# Minibinder variants against bacterial ribose 5-phosphate isomerase B

The target is bacterial ribose 5-phosphate isomerase B.

Target sequence: MRIGIGSDHRGFTLKEVLKNFLKKEGHQVVDFGTDSTNSVDYPDYAIPLAEAVARGELDRGILICNTGIGMSIAANKVKGVYAALVYHIDLASYSRLHNNSNVLCMGAEYTPPKKAEEIVKIWLKTSFEGGRHERRINKIRSYEKGEQ

Starting binder sequence: SLSLKEQVYELLLRLFKENDDDDAPEDDTEADRRRKAARNRRKAAEYVRYYDAAGDLQFMADALRARQ

Folding the sequences together gives this model.
Amino acid sequence: MRIGIGSDHRGFTLKEVLKNFLKKEGHQVVDFGTDSTNSVDYPDYAIPLAEAVARGELDRGILICNTGIGMSIAANKVKGVYAALVYHIDLASYSRLHNNSNVLCMGAEYTPPKKAEEIVKIWLKTSFEGGRHERRINKIRSYEKGEQ
Amino acid sequence: SLSLKEQVYELLLRLFKENDDDDAPEDDTEADRRRKAARNRRKAAEYVRYYDAAGDLQFMADALRARQ
């Protein structure tokens, strides 16, 4: 897959773990940064990555900050992006099965590197179920287009 | 001299402390600094174990040094 990855300064080490893991798994990885240990603002990374996913330039995105919450908020402002904040493997699975998430958000403070690797592996292999779940997602799509 | 594991550990501690210092309030207490240091030691150890098990210690050392 074509996968974007981004983080703020507090997510840097987890971003490097996951970038290396994704490359070893054979994915094409685009690193949006940060590439510095200096303090940075998470929307500067979340929004460009989310826009690339929404435009179809990337298949998936992964965003990491200290808690993941800010990344989730910012990414979800981009129409066509369904970002899931995931702290547990079950949520990685459910966010795909039920919510068709195309951006994964994680908190570096609370997600050890091995657990983060497992979350990403499950998230990438799990398919959207469609059916009633697509009907529910379509209500969000209608809202995004200004139809409601 | 330090082993590769010890080098990665020290680089991670330095990074995590720099992040804490950049975010610290002006009235940061000694208790706060001690708590952050203990957390940083735990996090650094977790990453070293991960990199060692994955065979990635040299990769991470290089990445951390390049970002200094």

All structures and outcomes here come from computational prediction, not from measurement.

## Helices 1 and 2, and the tip of helix 3

The first variant swaps binder glutamate 46 to aspartate. In the starting design, which serves as the reference, this helix 2 residue grazes target Pro112 and Pro113. The variant is predicted to bind on par with the reference. The shorter Asp46 brushes only Pro113, and so marginal a contact probably leaves little to lose.

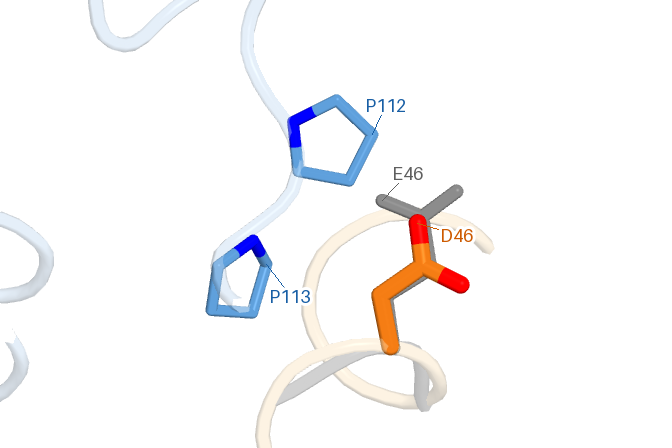
Glutamate 46 to aspartate, with the old side chain in gray, the new one in orange, and target Pro112 and Pro113 in blue. Each close-up shows one of several predicted models, with close polar atoms joined by dashes; only those that persist from model to model count as bonds in the text.

On helix 1, asparagine 19, which rests against target His9, goes to leucine. With this swap, the modelled binder holds the target about as before. Leu19 meets both His9 and Arg10, and the backbone of binder Ala54 gains a hydrogen bond to target Lys24. Target Thr13 loses its contact with binder Phe16 and its hydrogen bond to Tyr47, so gains and losses may cancel.

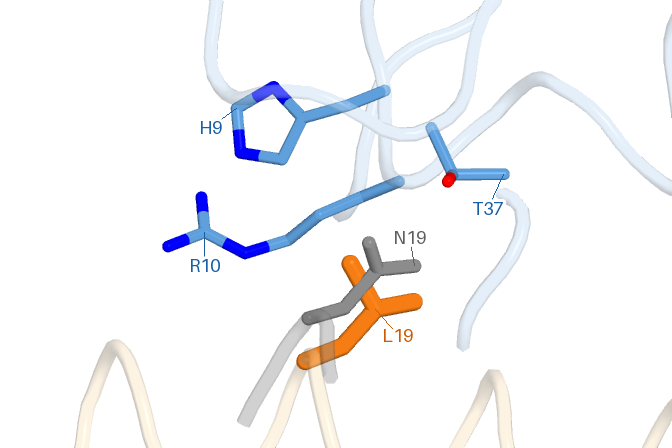
Asparagine 19 to leucine, beside target His9, Arg10 and Thr37.

Binder Lys43 forms a salt bridge with target Glu109. Were the binder to swap lysine 43 to histidine, the predicted result would be little change in binding. His43 lies against Glu109 without the salt bridge, and the same links to target Thr13 drop out. This charge pair appears dispensable, perhaps because binder Arg39 also pairs with Glu109.

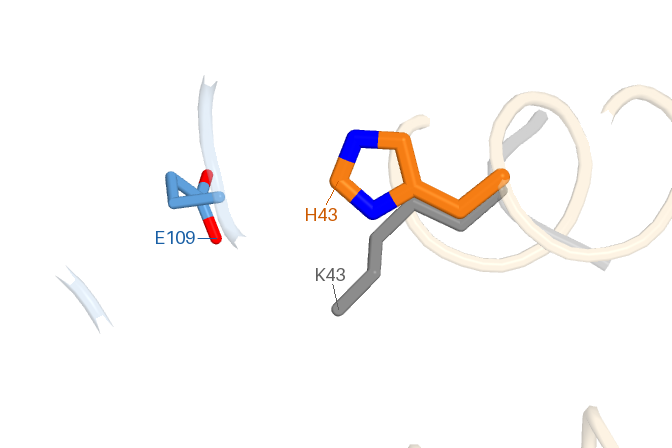
Lysine 43 to histidine, beside target Glu109.

Near the tip of helix 3, arginine 67 goes to lysine. The arginine contacts target Phe12, Asp35 and Thr37 and hydrogen-bonds to the Asp35 backbone. This variant is expected to match the reference in binding. Lys67 lies against Phe12, Asp35 and Ser36 without the hydrogen bond, while binder Asp23 settles against target Arg10. Another long, positive side chain seems an adequate substitute.

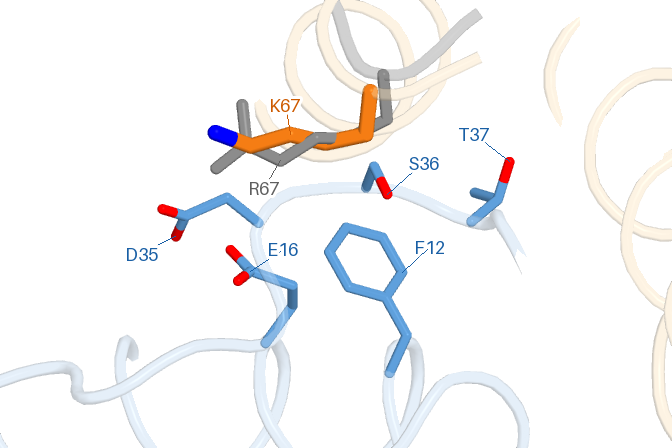
Arginine 67 to lysine, among target Phe12, Glu16, Asp35, Ser36 and Thr37.

Binder glutamate 46, at the fringe of target Pro112 and Pro113, now goes to valine. So changed, the design binds about as readily as before in the prediction. Val46 makes fuller contact with Pro113, and binder Asp22 hydrogen-bonds to target Ser39. However, binder Tyr47 parts from target Leu14 and binder Tyr50 from target Lys114, which may offset the nonpolar match between valine and proline.

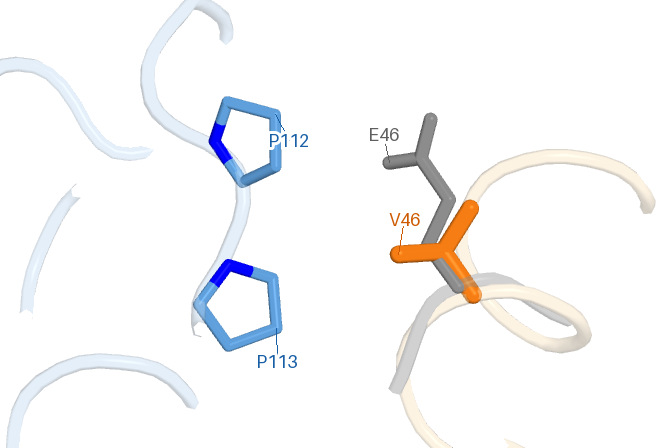
Glutamate 46 to valine, beside target Pro112 and Pro113.

Binder Tyr47 sits among target Thr13, Leu14, Val17 and Pro113, with a hydrogen bond to Thr13. Swapping tyrosine 47 to tryptophan would bring a large loss of predicted binding. The variant cannot be placed reliably on the target, so there are no new contacts to interpret. The larger indole plausibly does not fit this enclosed site. Losing the hydrogen bond is an unlikely explanation by itself, since the Leu19 and His43 variants lose it without evident cost.

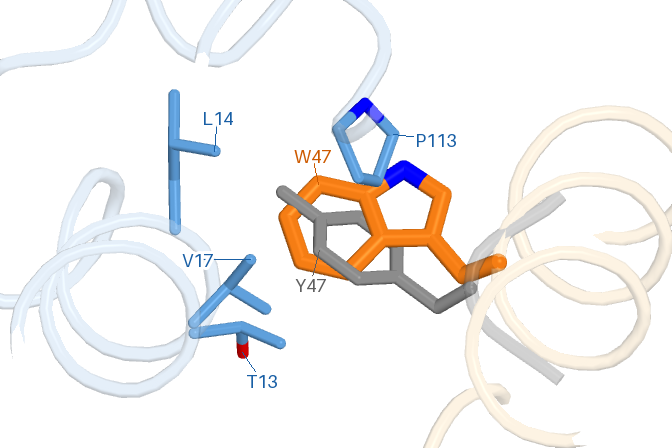
Tyrosine 47 to tryptophan, with target Thr13, Leu14, Val17 and Pro113.

Alanine 31 to glutamate alters a helix 2 position that has no lasting contact with the target. The variant should, by computation, bind on par with the reference. Glu31 also stays clear of the target, and its charge is probably accommodated by water. The starting design remains the reference.

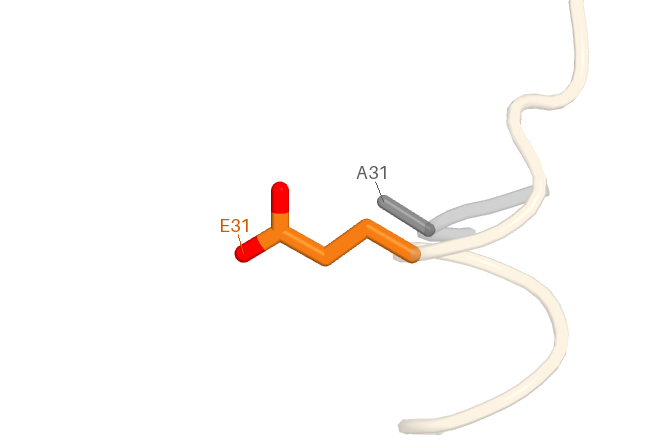
Alanine 31 to glutamate, with no target residue near enough to show.

## Helix 1 and the target loop around Thr37

Binder asparagine 19, which leans on target His9, goes to valine. The modelled binder engages the target much as before. Val19 touches target Arg10 and Thr37 instead. Binder Leu15 reaches target Phe12, while binder Asp22 and Asp23 hydrogen-bond to the target's Ser39 backbone and His9, respectively. The binder gives up its Lys43 salt bridge and Tyr47 hydrogen bond, suggesting a rearrangement with no net benefit.

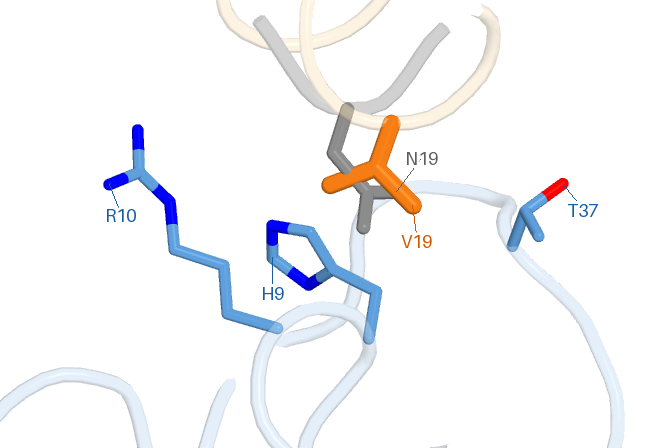
Asparagine 19 to valine, beside target His9, Arg10 and Thr37.

Binder Glu18 only skims target Thr37. Were the binder to take the swap of glutamate 18 to arginine, the result would be improved predicted binding. Arg18 also just skims Thr37 in this model, so the contacts do not explain the gain. A positive charge may better suit a target loop that carries Asp35. The swap is kept, and this variant becomes the reference.

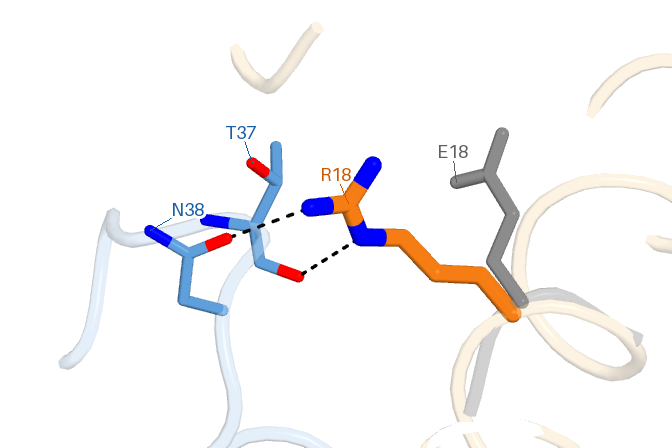
Glutamate 18 to arginine, beside target Thr37 and Asn38.

In the new reference, binder Asp22 lies against target Ser39. The aspartate 22 to leucine variant is predicted to bind more strongly. Leu22 rests on target Asn38, and binder Leu15 gains contact with target Phe12. A likely reason is that leucine can cover the loop without the cost of stripping water from a carboxylate. Leu22 joins Arg18 in the reference.

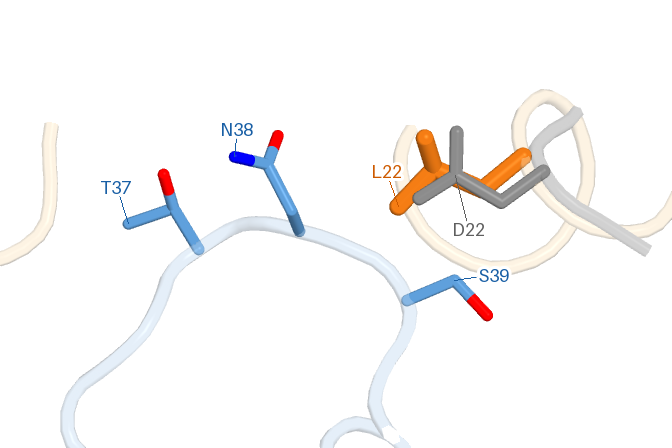
Aspartate 22 to leucine, beside target Thr37, Asn38 and Ser39.

Next, binder arginine 18 goes to glutamine. With Leu22 present, the arginine lies along target Thr37 and hydrogen-bonds to its backbone, its side chain and neighbouring Asn38. Carrying glutamine, the design is computed to bind about as before. Gln18 has no persistent target contact, and binder Leu15 leaves target Phe12. Those hydrogen bonds apparently add little, so the earlier gain may owe more to removing glutamate than to adding arginine. Arg18 stays.

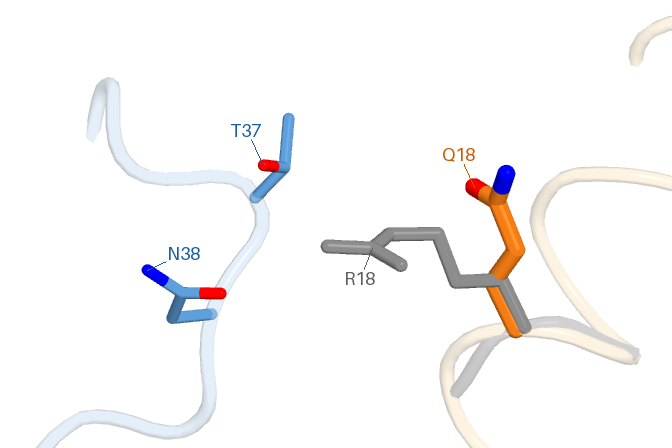
Arginine 18 to glutamine, beside target Thr37 and Asn38.

## The face over the target helix from Phe12 to Asn20

On helix 3, binder Phe59 rests against target Asn20. Changing phenylalanine 59 to asparagine would leave predicted binding about the same. Asn59 makes no lasting contact with the target, binder Asp56 loses its hydrogen bond to Asn20, and binder Leu15 leaves target Phe12. An aromatic ring against a polar amide may contribute little to begin with.

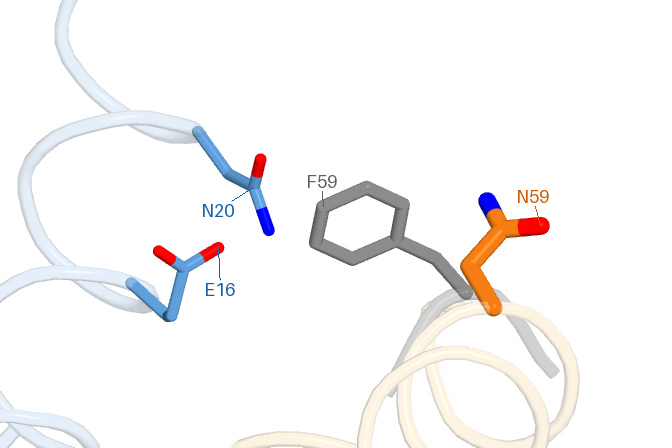
Phenylalanine 59 to asparagine, beside target Glu16 and Asn20.

Leucine 64 to serine shortens a binder side chain that lightly brushes target Phe12 and Thr13. The variant is expected to bind comparably to the reference. Ser64 no longer holds any target contact. Binder Leu15 again leaves Phe12, and the hydrogen bonds from binder Arg18 to target Asn38 and from binder Tyr47 to Thr13 disappear. These links seem peripheral, and the reference is unchanged.

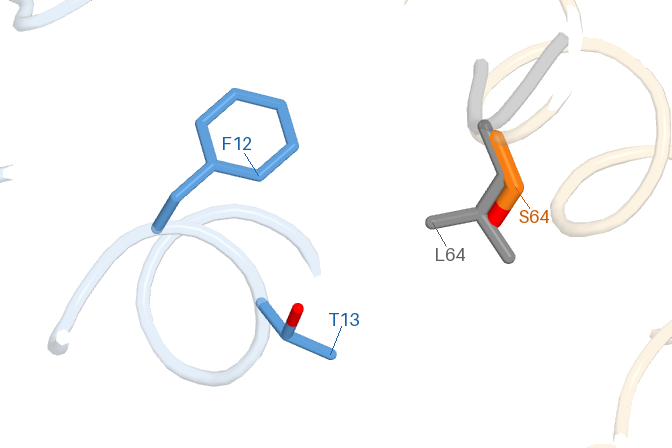
Leucine 64 to serine, beside target Phe12 and Thr13.

On helix 2, tyrosine 51, which presses against target Val17, goes to leucine. The binder now engages the target far more readily in the prediction. Leu51 itself only grazes Val17, but binder Phe59 gains contact with target Glu16, and binder Leu64 with target Phe12. Binder Leu15 leaves Phe12, while target Thr13 loses its contact with binder Phe16 and its hydrogen bond to Tyr47.

The direct contact does not account for so large a gain. One reading is that the smaller, helix-friendly leucine lets the binder's helices settle differently, seating helix 3 better on the target. Leu51 is carried forward with Arg18 and Leu22.

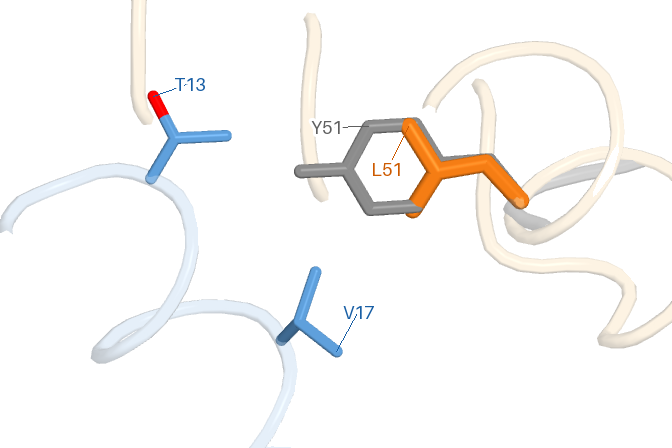
Tyrosine 51 to leucine, beside target Thr13 and Val17.

## The Thr37 loop and the surface around Glu16

Binder leucine 22, which now covers target Asn38 and Ser39, goes to glutamine. The computed result is essentially unchanged binding. Gln22 keeps both contacts and adds hydrogen bonds to the backbone of target Thr37 and Ser39. Since polar and nonpolar residues serve alike, the advantage over aspartate probably lies in losing the charge or gaining reach. The reference keeps Leu22.

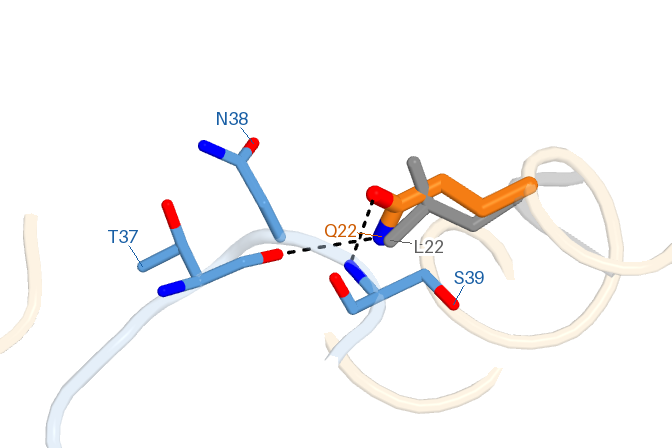
Leucine 22 to glutamine, beside target Thr37, Asn38 and Ser39.

Binder Ala63 on helix 3 sits against target Glu16. The alanine 63 to tyrosine variant is predicted to bind far more weakly than the reference. Tyr63 contacts target Phe12 and Glu16 and hydrogen-bonds to the latter, while binder Leu15 reaches target Thr37 and binder Arg67 bonds to the target's Asp35 backbone.

Helix 1, however, loses the contacts of Leu12 with target Thr13 and of Leu22 with target Asn38, along with the hydrogen bond from its Asn19 backbone to target Arg10. The bulky ring may act as a wedge, making local contacts while shifting the rest of the binder. Ala63 stays.

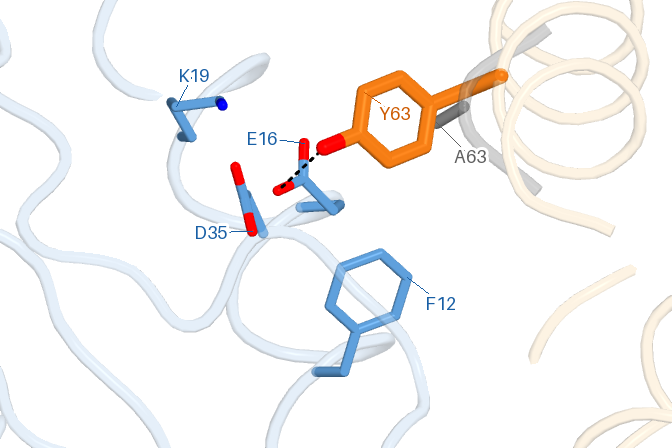
Alanine 63 to tyrosine, among target Phe12, Glu16, Lys19 and Asp35.

Arginine 18 to glutamine returns, this time in a binder carrying Leu51. The arginine lies on target Thr37 and hydrogen-bonds to its backbone and to Asn38. After the swap, the modelled binder holds the target as before. Gln18 makes no stable target contact, which again suggests that the arginine's hydrogen bonds are optional. The swap is not kept.

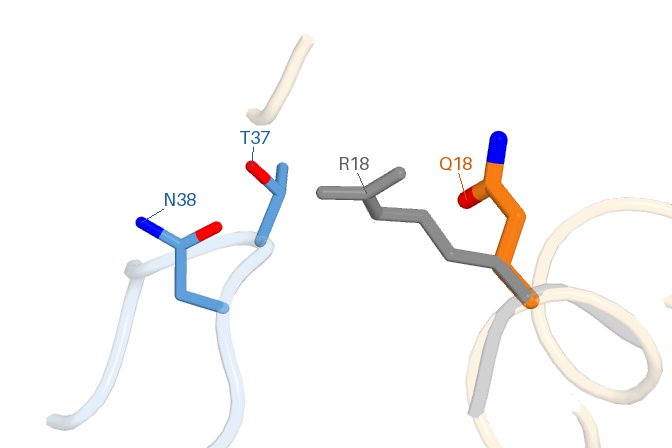
Arginine 18 to glutamine, with target Thr37 and Asn38.

## Helix 2 beside the target prolines

Binder Glu46 still only brushes target Pro112 and Pro113. Were the binder to swap glutamate 46 to glutamine, predicted binding would stay about level. Gln46 touches both prolines just as lightly. The swap removes the charge while nearly preserving shape, so charge seems unimportant here.

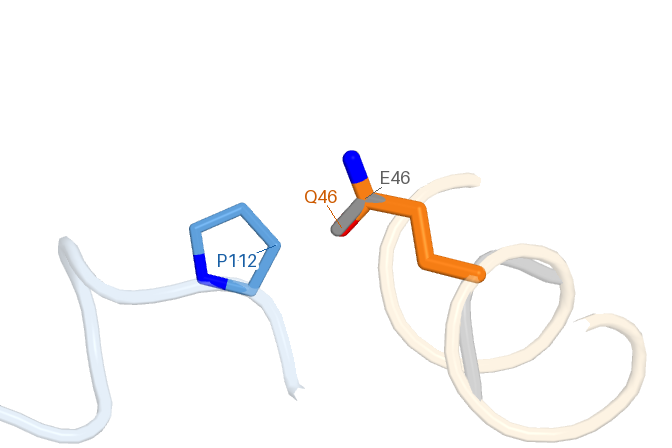
Glutamate 46 to glutamine, beside target Pro112.

Glutamate 46 to isoleucine replaces the same glancing contact with a branched, nonpolar side chain. The variant is expected to bind on par with the reference. Ile46 sits against target Pro113, while binder Tyr47 loses touch with target Leu14. As with valine, one contact appears to be traded for another, and Glu46 remains.

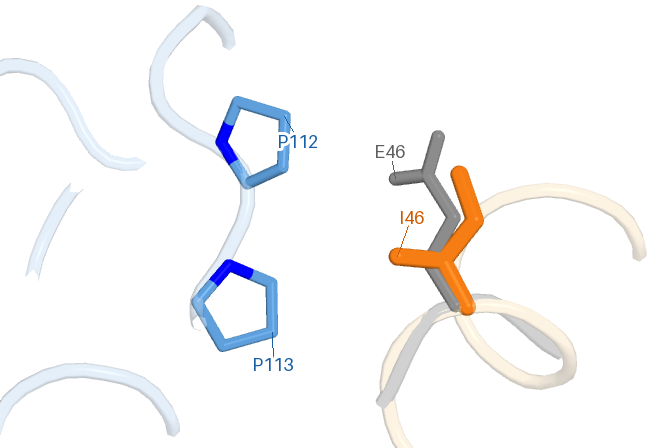
Glutamate 46 to isoleucine, beside target Pro112 and Pro113.

## The whole interface

The best design in the series carries glutamate 18 to arginine, aspartate 22 to leucine and tyrosine 51 to leucine. It is predicted to bind far better than the start, and its interface is modelled with confidence.

Final binder sequence: SLSLKEQVYELLLRLFKRNDDLDAPEDDTEADRRRKAARNRRKAAEYVRYLDAAGDLQFMADALRARQ

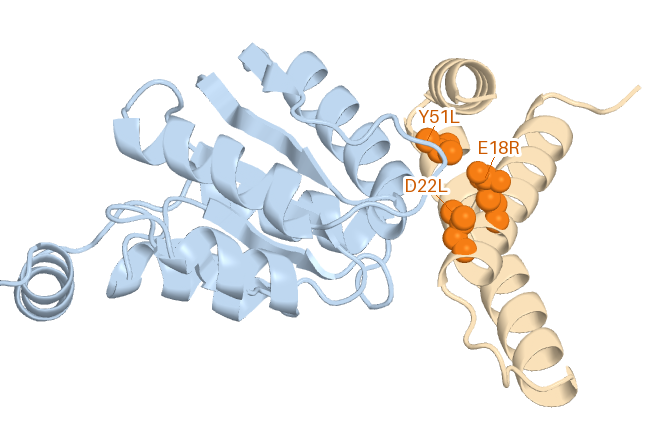
The final complex, with the target in pale blue, the binder in pale orange and the side chains that differ from the start as orange spheres.

The predictions favor a binder that covers the target's nonpolar patch with closely fitting side chains. Binder Tyr47 sits among target Thr13, Leu14, Val17 and Pro113, while binder Tyr50 shares Val17 and Pro113, lies along Lys114 and hydrogen-bonds to Glu117. Beside them, leucine is strongly preferred to tyrosine at position 51. On helix 3, Phe59, Met60, a small Ala63, Leu64 and Arg67 line the target surface from Phe12 to Asn20.

Complementary charges surround this centre. Binder Asp20 and Asp23 pair with target Arg10, binder Arg39 and Lys43 with target Glu109, and binder Asp56 with target Lys24. Of these only Lys43 is varied, so the importance of the others, like that of Tyr50 and Met60, rests on the modelled structure alone. Facing the target loop from Thr37 to Ser39, the predictions favor non-acidic residues: arginine or glutamine at binder position 18, and leucine or glutamine at 22.

Binder positions 19, 31, 43, 46, 59, 64 and 67 tolerate the swaps tried without clear benefit. The predictions argue against acids at 18 and 22, and most strongly against excess bulk, in the form of tryptophan at 47 or tyrosine at 51 or 63, even where the larger residue touches more of the target.